User: The target is an orphan protein from Shewanella, possibly just one domain of it, and the binder is a 90-residue minibinder.

Target sequence: MRIFTLILLLTSFSSSAAFFGVHWGEDIDQYGELTKIDDYYKVVTNKLPEHILIAKQYELLQQPDNGLVKVSMISHEYSAFSDSFQHDYVALQDRLISNGFQTKEFRQSELSSYQCIFQGECVGMLWVGIDNDESMVVLEQKMNGRERSIIQLELKSHIFLSAN

Starting binder: MDREALNALKFLIKAAISYAEVEMSGEAQEKFIKELKEILEKAKKAKTQEELIELWEELLKTAKEMLVEMGGDEHLKFIVDWIEEKKAEL

The two are predicted to dock like this:
């Protein structure tokens, strides 16, 4: 019983890192107040163990039997035309690549497209990465109104991807 | 040179090109797209604040001419007003 428990703890710590210092399969109540939404538990917080300065808010989703299965982040707002908007996106993308996510898709949509301007949701850069554990990350630049632009990150475990 | 203003200039030139591609036709469309692309190529090479200011003035002039051609179309006016607002921040 002791050896079995030790092996389980070691495998959990060595193989299940997500990003921001959280791990797939964790109970998320350690990070904030749980709320129930459909078949998930959710925590919304502005702080994680490896917090990044651009993050305004994180959202964690847990399945009752599988623990943490999804992490989302939205940034503080940028001026869409600032150098920091471009720079911070690339820096976060580089961090994800350095953490073992391999590029599966990269698109650079026209932010100046006439149609997206009137919808208020122009997408600039979109990047999709997959790691060795088959987790998938989507990193997007979104323009929300004329001056309100954000970076959005969604990271999904293979368990989440299999169910959706 | 104000890099945020340069980035906004390139963005709004592309917005005007996109409008012309979707909503205009014929000789007027070809003329305005050509003019806008020429402004965009100059913007890619701009190195001084004086060049930047001149290019903003060129864009506004061209966009206002497009607005006259399109009979004051509300969607184009939205873009022209945005150009005026950003230019005024220079």
């Amino acid at each position: 019983m002791r050896i079995f428990t030790l092996i389980l703890l070691l495998t959990s710590f060595s193989s299940s890192a997500a990003f921001f210092g959280v791990h797939w399969g964790e109970d998320i109540d350690q990070y904030g107040e749980l709320t129930k939404i459909d078949d998930y538990y959710k925590v919304v917080t502005n702080k994680l163990p490896e917090h990044i300065l651009i993050a305004k808010q994180y959202e964690l989703l847990q399945q009752p039997d599988n623990g943490l299965v999804k992490v989302s982040m939205i940034s503080h707002e940028y001026s869409a035309f600032s150098d920091s908007f471009q720079h911070d996106y690339v820096a976060l993308q580089d961090r994800l690549i350095s953490n073992g996510f391999q590029t599966k898709e990269f698109r650079q949509s026209e932010l100046s497209s006439y149609q997206c301007i009137f919808q208020g949701e122009c997408v600039g850069m979109l990047w999709v990465g997959i790691d060795n554990d088959e987790s998938m990350v989507v990193l997007e630049q979104k323009m929300n109104g004329r001056e309100r632009s954000i970076i959005q990150l969604e990271l999904k475990s293979h368990i989440f991807l299999s169910a959706n | 040179m104000d890099r945020e203003a340069l980035n906004a200039l390139k963005f709004l030139i592309k917005a005007a090109i996109s409008y012309a591609e979707v909503e205009m036709s014929g000789e007027a469309q070809e003329k305005f797209i050509k003019e806008l692309k020429e402004i965009l190529e100059k913007a890619k090479k701009a190195k001084t604040q004086e060049e930047l200011i001149e290019l903003w003035e060129e864009l506004l002039k061209t966009a206002k001419e497009m607005l006259v051609e399109m009979g004051g179309d509300e969607h184009l006016k939205f873009i022209v007003d945005w150009i005026e607002e950003k230019k005024a921040e220079l």

What does the site look like?

Expert: It combines helical target residues, including Asp83, Tyr114, Ile117 and Phe118, with loop residues such as Phe81, Leu111, Ser112, Arg146 and Glu147. The binder meets it with helices 1 and 4. Every structure and binding effect here is computed rather than measured.

User: Starting with binder helix 4, how does Asp81Ile+Trp82Ile affect binding strength?

Expert: Predicted strength decreases, and no reliable pose emerges. Binder Asp81 only grazes target Arg146, while Trp82 rests against target Phe81 and Arg146. Isoleucine may be too small to replace that ring, though neither edit is isolated.

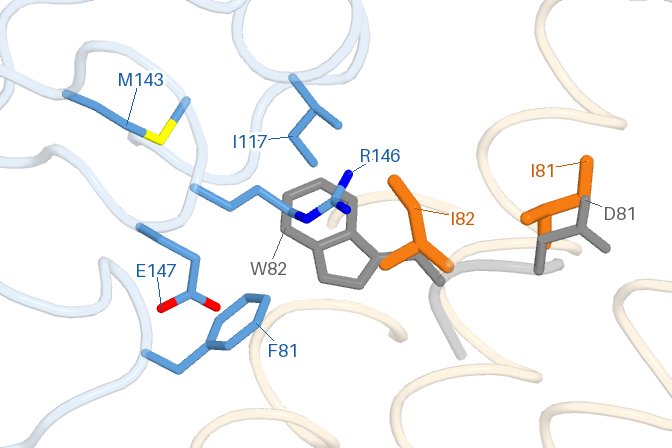
Binder edits Asp81Ile+Trp82Ile near target Phe81 and Arg146, with old side chains gray, new ones orange and target residues blue. These views use one predicted model apiece and draw its polar contacts as dashes; a bond that most other predictions lack is treated as absent in the text.

User: What's the effect of Glu85Asp?

Expert: Neutral, as predicted. Either acid at this helix 4 position forms a salt bridge with target Arg146, so length seems to matter little. The starting design remains the current lead.

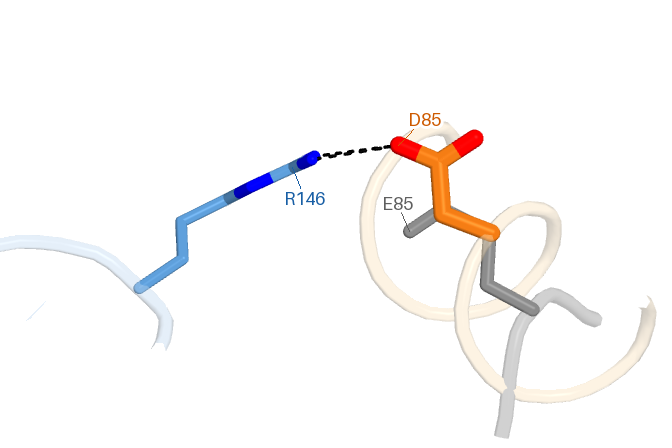
Glu85Asp beside target Arg146.

User: True or false: Glu23Asp, in helix 1, costs some binding.

Expert: False; it gains predicted binding and becomes the current lead. Aspartate keeps the hydrogen bond to target Tyr114 but no longer packs against it, and binder Glu4 loses touch with target Ser82. These contacts don't explain the gain.

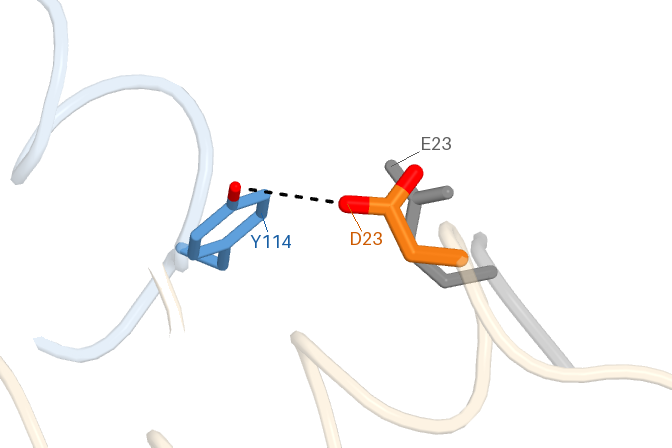
Glu23Asp beside target Tyr114.

User: Good or bad for binding: Phe11Leu+Phe78Arg?

Expert: Very bad in the prediction, leaving no trustworthy placement. In the current lead, helix 1's Phe11 nestles among target Phe81, Leu111, Ser112, Ile117 and Met143, and helix 4's Phe78 lies against target Ile117 and Arg146. Removing both rings plausibly strips away much nonpolar contact.

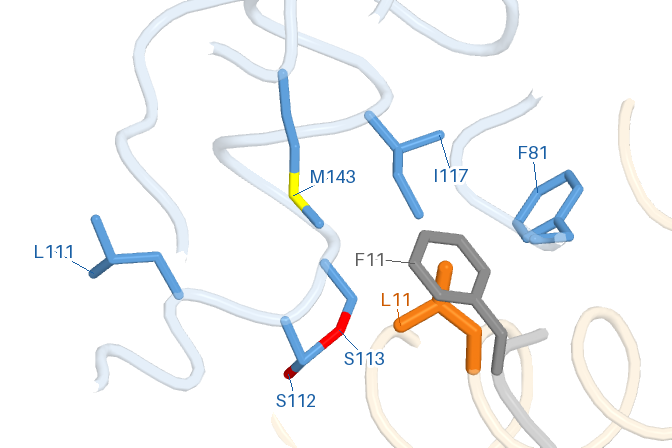
Phe11Leu among target Phe81, Leu111, Ile117 and Met143.

User: Does Arg3Lys+Ala15Lys, in helix 1, compromise recognition?

Expert: Yes, predicted recognition suffers severely, and the pose is uncertain. Binder Arg3 forms a salt bridge with target Asp83, while Ala15 skims target Ser112, Tyr114 and Ile117. Lysine might pair less well at the first position or crowd the second.

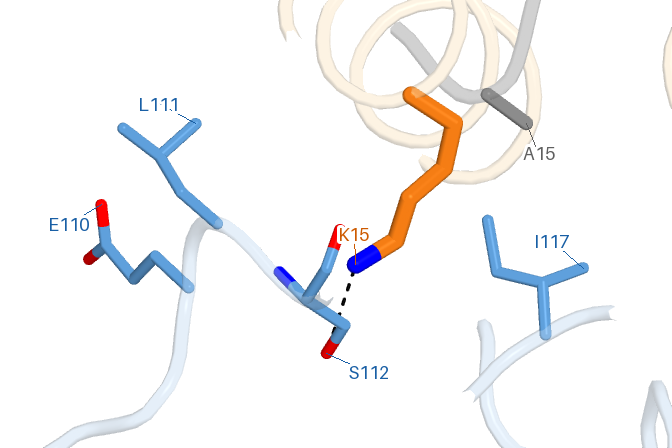
Ala15Lys near target Ser112 and Ile117.

User: Would the Arg3Lys+Glu4Ser variant bind better or worse than the current lead?

Expert: Far worse, by prediction, without a dependable pose. Binder Glu4 hydrogen-bonds to target Ser79 and leans on target Phe81, which serine may be too short to do. Arg3Lys recurs here, but never appears alone.

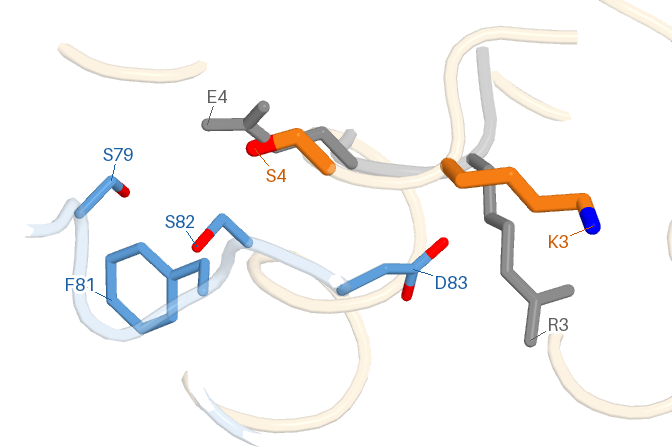
Arg3Lys+Glu4Ser near target Ser79, Phe81 and Asp83.

User: What is the impact of Glu4Arg+Glu74Arg?

Expert: Predicted binding strength drops sharply, with no settled placement. Binder Glu74, in helix 4, has no lasting target contact, so suspicion falls on losing Glu4's bond to target Ser79. Either charge reversal could contribute, however.

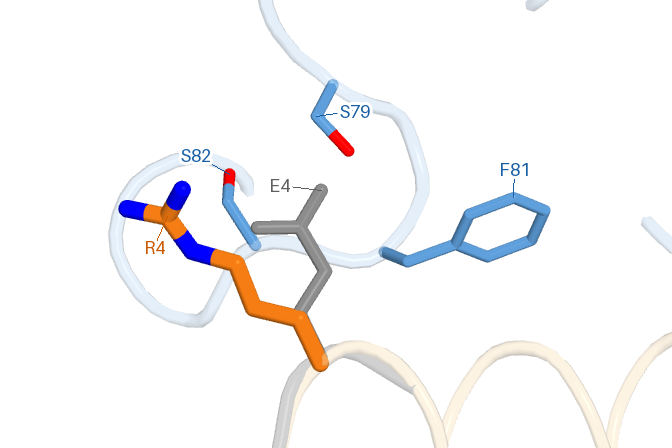
Glu4Arg near target Ser79 and Phe81, with the variant laid onto the earlier design's pose.

User: And Tyr19His+Phe78Ile?

Expert: Negative, strongly so in the prediction, and the pose is unresolved. Helix 1's Tyr19 lies against target Tyr114, and binder Phe78 against target Ile117 and Arg146. Smaller side chains may cover these surfaces poorly.

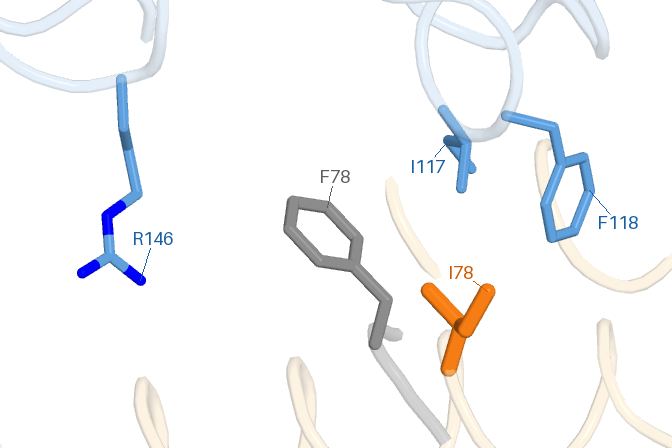
Phe78Ile near target Ile117, Phe118 and Arg146.

User: True or false: Ala5Gly+His75Lys gives up some binding.

Expert: False; predicted binding improves, making this the current lead. Helix 1's position 5 has no steady target contact either way. In helix 4, Lys75 keeps histidine's hydrogen bond to target Tyr114 and its packing against that ring and target Phe118.

Binder Tyr19 shifts from Tyr114 to Phe118, Ile79 also reaches Phe118, and Asp23 packs against Tyr114, while Arg3 loses packing with target Asp83 and Phe11 with target Ile117. Fuller coverage of Phe118 may help, but neither edit can claim the credit.

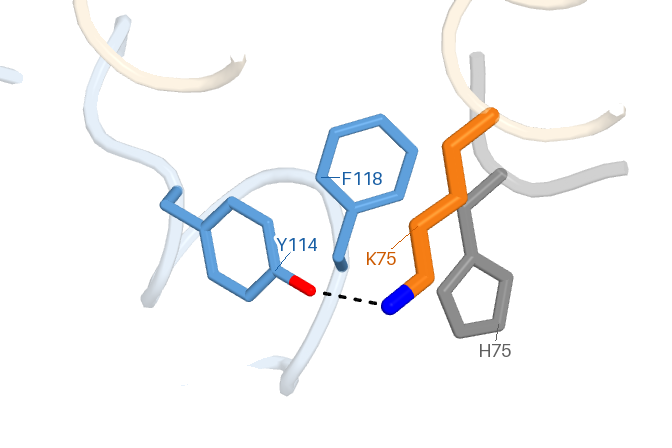
His75Lys beside target Tyr114 and Phe118.

User: Is Lys75His+Trp82Phe good or bad?

Expert: Very bad, as modelled, with no convincing pose. Binder Trp82 now touches target Phe81, Ile117, Met143, Arg146 and Glu147, and hydrogen-bonds to the last. Phenylalanine is smaller and lacks that donor. Earlier designs accommodate His75, which suggests Trp82Phe is the costlier edit.

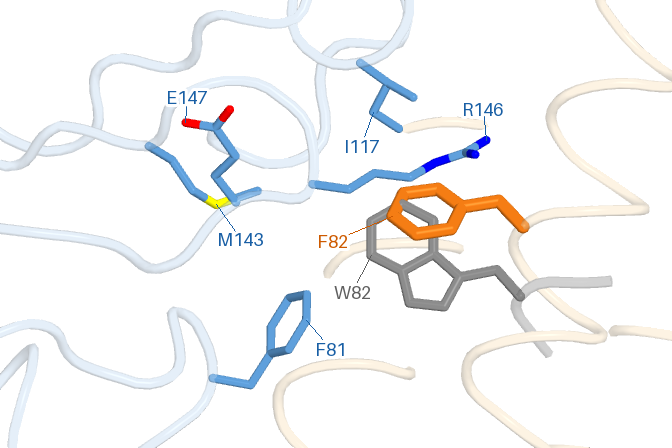
Trp82Phe among target Phe81, Arg146 and Glu147.

User: Does Phe11Met+Lys75Arg compromise recognition?

Expert: Yes, heavily in the prediction, and the binder finds no clear placement. Flexible methionine may fill Phe11's niche by target Phe81 and Leu111 poorly, or arginine may not fit Lys75's place by target Tyr114 and Phe118.

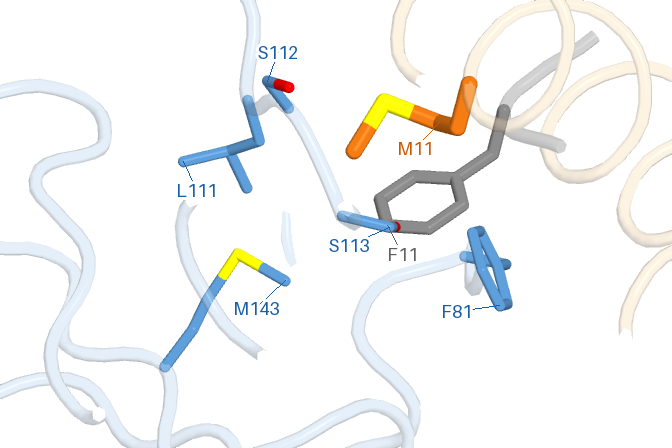
Phe11Met near target Phe81, Leu111 and Met143.

User: Is Phe11Leu alone better or worse than the current lead?

Expert: Far worse, the prediction says, again without a reliable pose. This isolates binder position 11. Leucine is hydrophobic too, so the niche formed by target Phe81, Leu111, Ser112 and Met143 seems to need phenylalanine's size and flat shape.

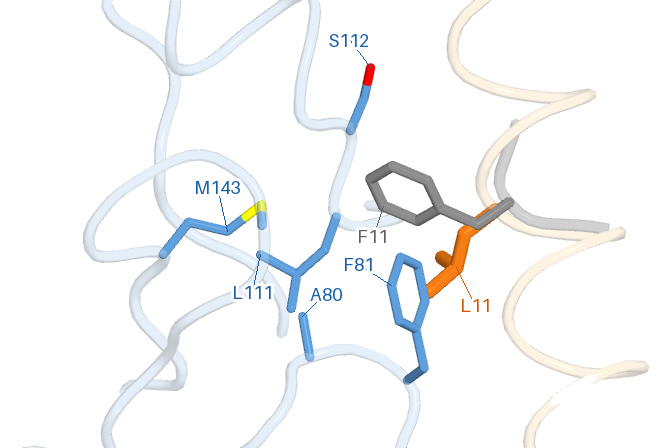
Phe11Leu among target Phe81, Leu111, Ser112 and Met143.

User: Identify the impact of Asp23Glu+Phe78Tyr.

Expert: Predicted binding strength increases, and this becomes the current lead. Restored Glu23 bonds to and packs against target Tyr114, as Asp23 does. Tyr78 keeps target Ile117 and Phe118 but leaves Arg146. Binder Glu4 regains target Ser82, while Tyr19 leaves Phe118. Since the opposite edit at 23 helps earlier, Tyr78 is the likelier contributor, though the contacts don't show why.

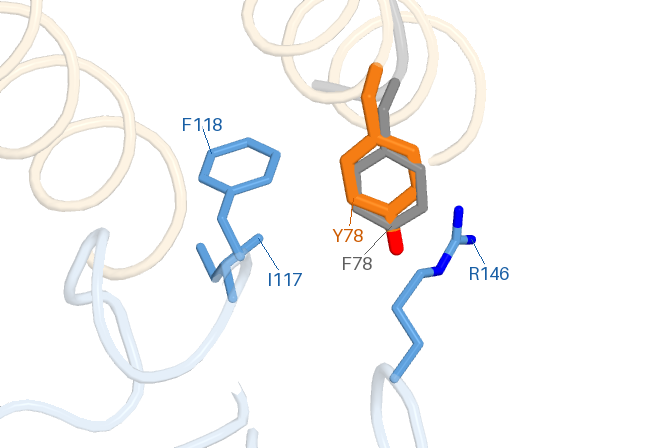
Phe78Tyr near target Ile117, Phe118 and Arg146.

User: A verdict on Lys14Arg, in helix 1?

Expert: Negative, with a large predicted loss. Binder Lys14 forms a salt bridge with target Glu110, whereas arginine holds no steady contact. The charge is unchanged, so geometry probably matters.

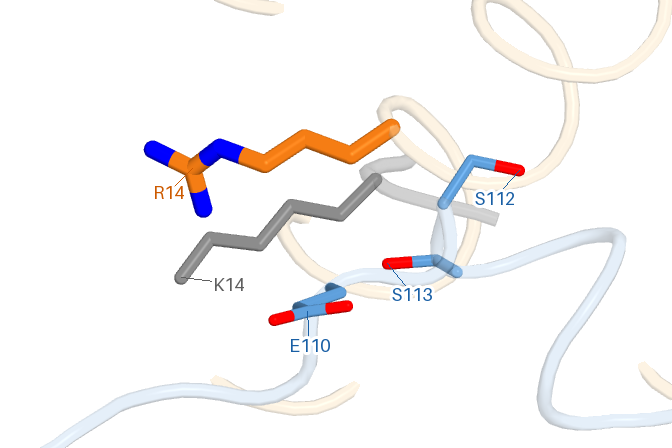
Lys14Arg near target Glu110.

User: True or false: Lys75Tyr+Glu85Pro costs binding.

Expert: True, much predicted binding is lost. Binder Tyr75 keeps target Phe118 but loses Tyr114. Pro85 gives up the salt bridge to target Arg146 and may distort helix 4. Binder Lys14's bridge also goes, and new contacts from binder Tyr78 and Asp81's backbone to Arg146 apparently don't compensate.

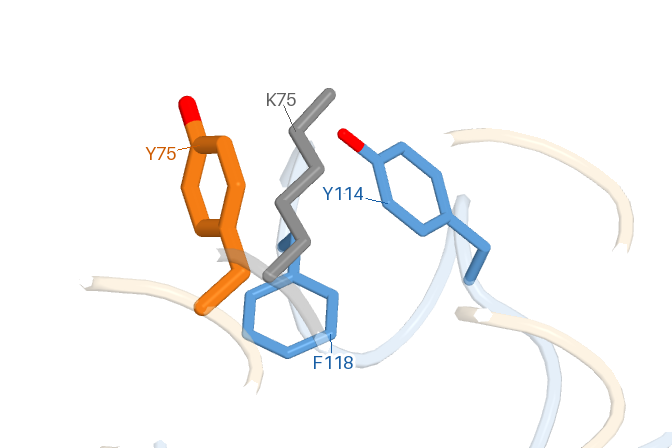
Lys75Tyr near target Tyr114 and Phe118.

User: Good or bad: Asn7Gln+Phe11Met?

Expert: Very bad, by prediction. Helix 1's Asn7 hydrogen-bonds to target Asp83 and the backbone of target Phe81; the longer glutamine merely touches Asp83. Met11 keeps Phe81 but loses target Leu111 and Ser112. Binder Glu4 and Lys14 lose their polar links too, suggesting that helix 1 loosens, although Tyr78 and Trp82 gain packing.

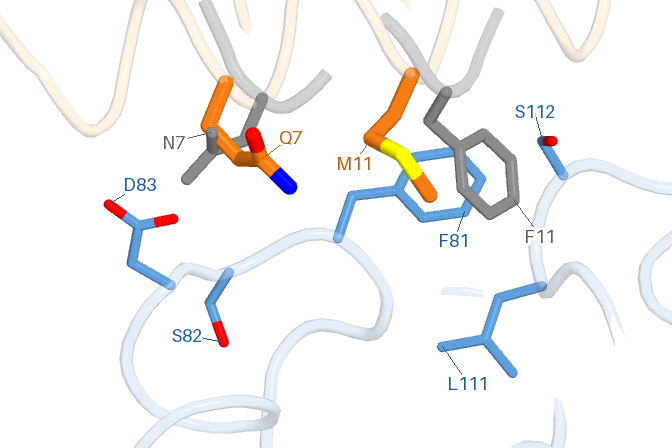
Asn7Gln+Phe11Met near target Phe81, Asp83 and Leu111.

User: Does Ala8Gln+Phe11Tyr compromise recognition?

Expert: Yes, predicted recognition falls steeply. Helix 1's Gln8 touches target Phe81 as alanine does, and Tyr11 keeps its packing while adding a hydrogen bond to target Leu111's backbone. Only binder Lys86's contact with Phe81 disappears. The contacts don't account for so large a drop, though crowding is possible.

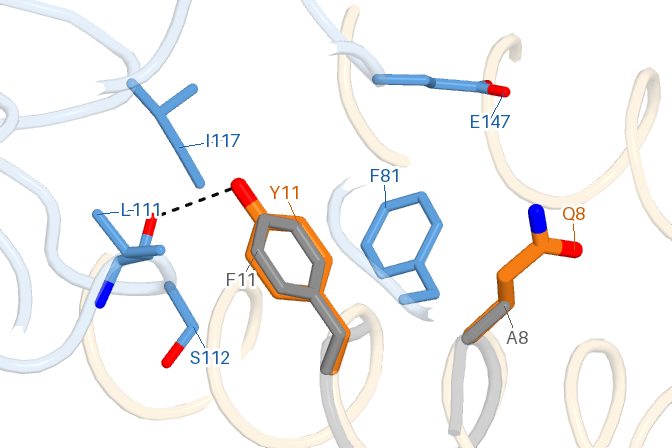
Ala8Gln+Phe11Tyr near target Phe81 and Leu111.

User: Which design comes out best overall?

Expert: The one carrying Ala5Gly+His75Lys+Phe78Tyr, with position 23 back to glutamate. It is predicted to bind far better than the start, through a confidently modelled interface.

Final binder: MDREGLNALKFLIKAAISYAEVEMSGEAQEKFIKELKEILEKAKKAKTQEELIELWEELLKTAKEMLVEMGGDEKLKYIVDWIEEKKAEL

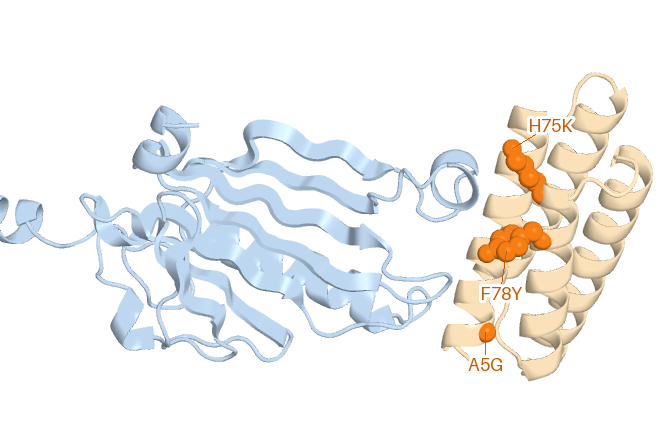
The final complex, with the target pale blue, the binder pale orange and side chains that differ from the start as orange spheres.

User: What does this target want from a binder?

Expert: On helix 1, the predictions favor Phe11 against target Phe81 and Leu111, and Lys14 facing target Glu110; single edits support both. With less certainty, they favor keeping Arg3, Glu4 and Asn7 as polar partners for the target's Ser79 to Asp83 stretch, small residues at 8 and 15, and Tyr19 and an acid at 23 beside target Tyr114.

On helix 4, they favor Lys75 by target Tyr114 and Phe118, an aromatic ring at 78 over target Ile117 and Phe118, Trp82 by target Arg146 and Glu147, and either acid at 85 for Arg146.

They disfavor shrinking the interface aromatics, reversing Glu4's charge and putting proline in helix 4, though most of that evidence comes from paired edits. Even conservative swaps at 11 and 14 carry a large predicted cost.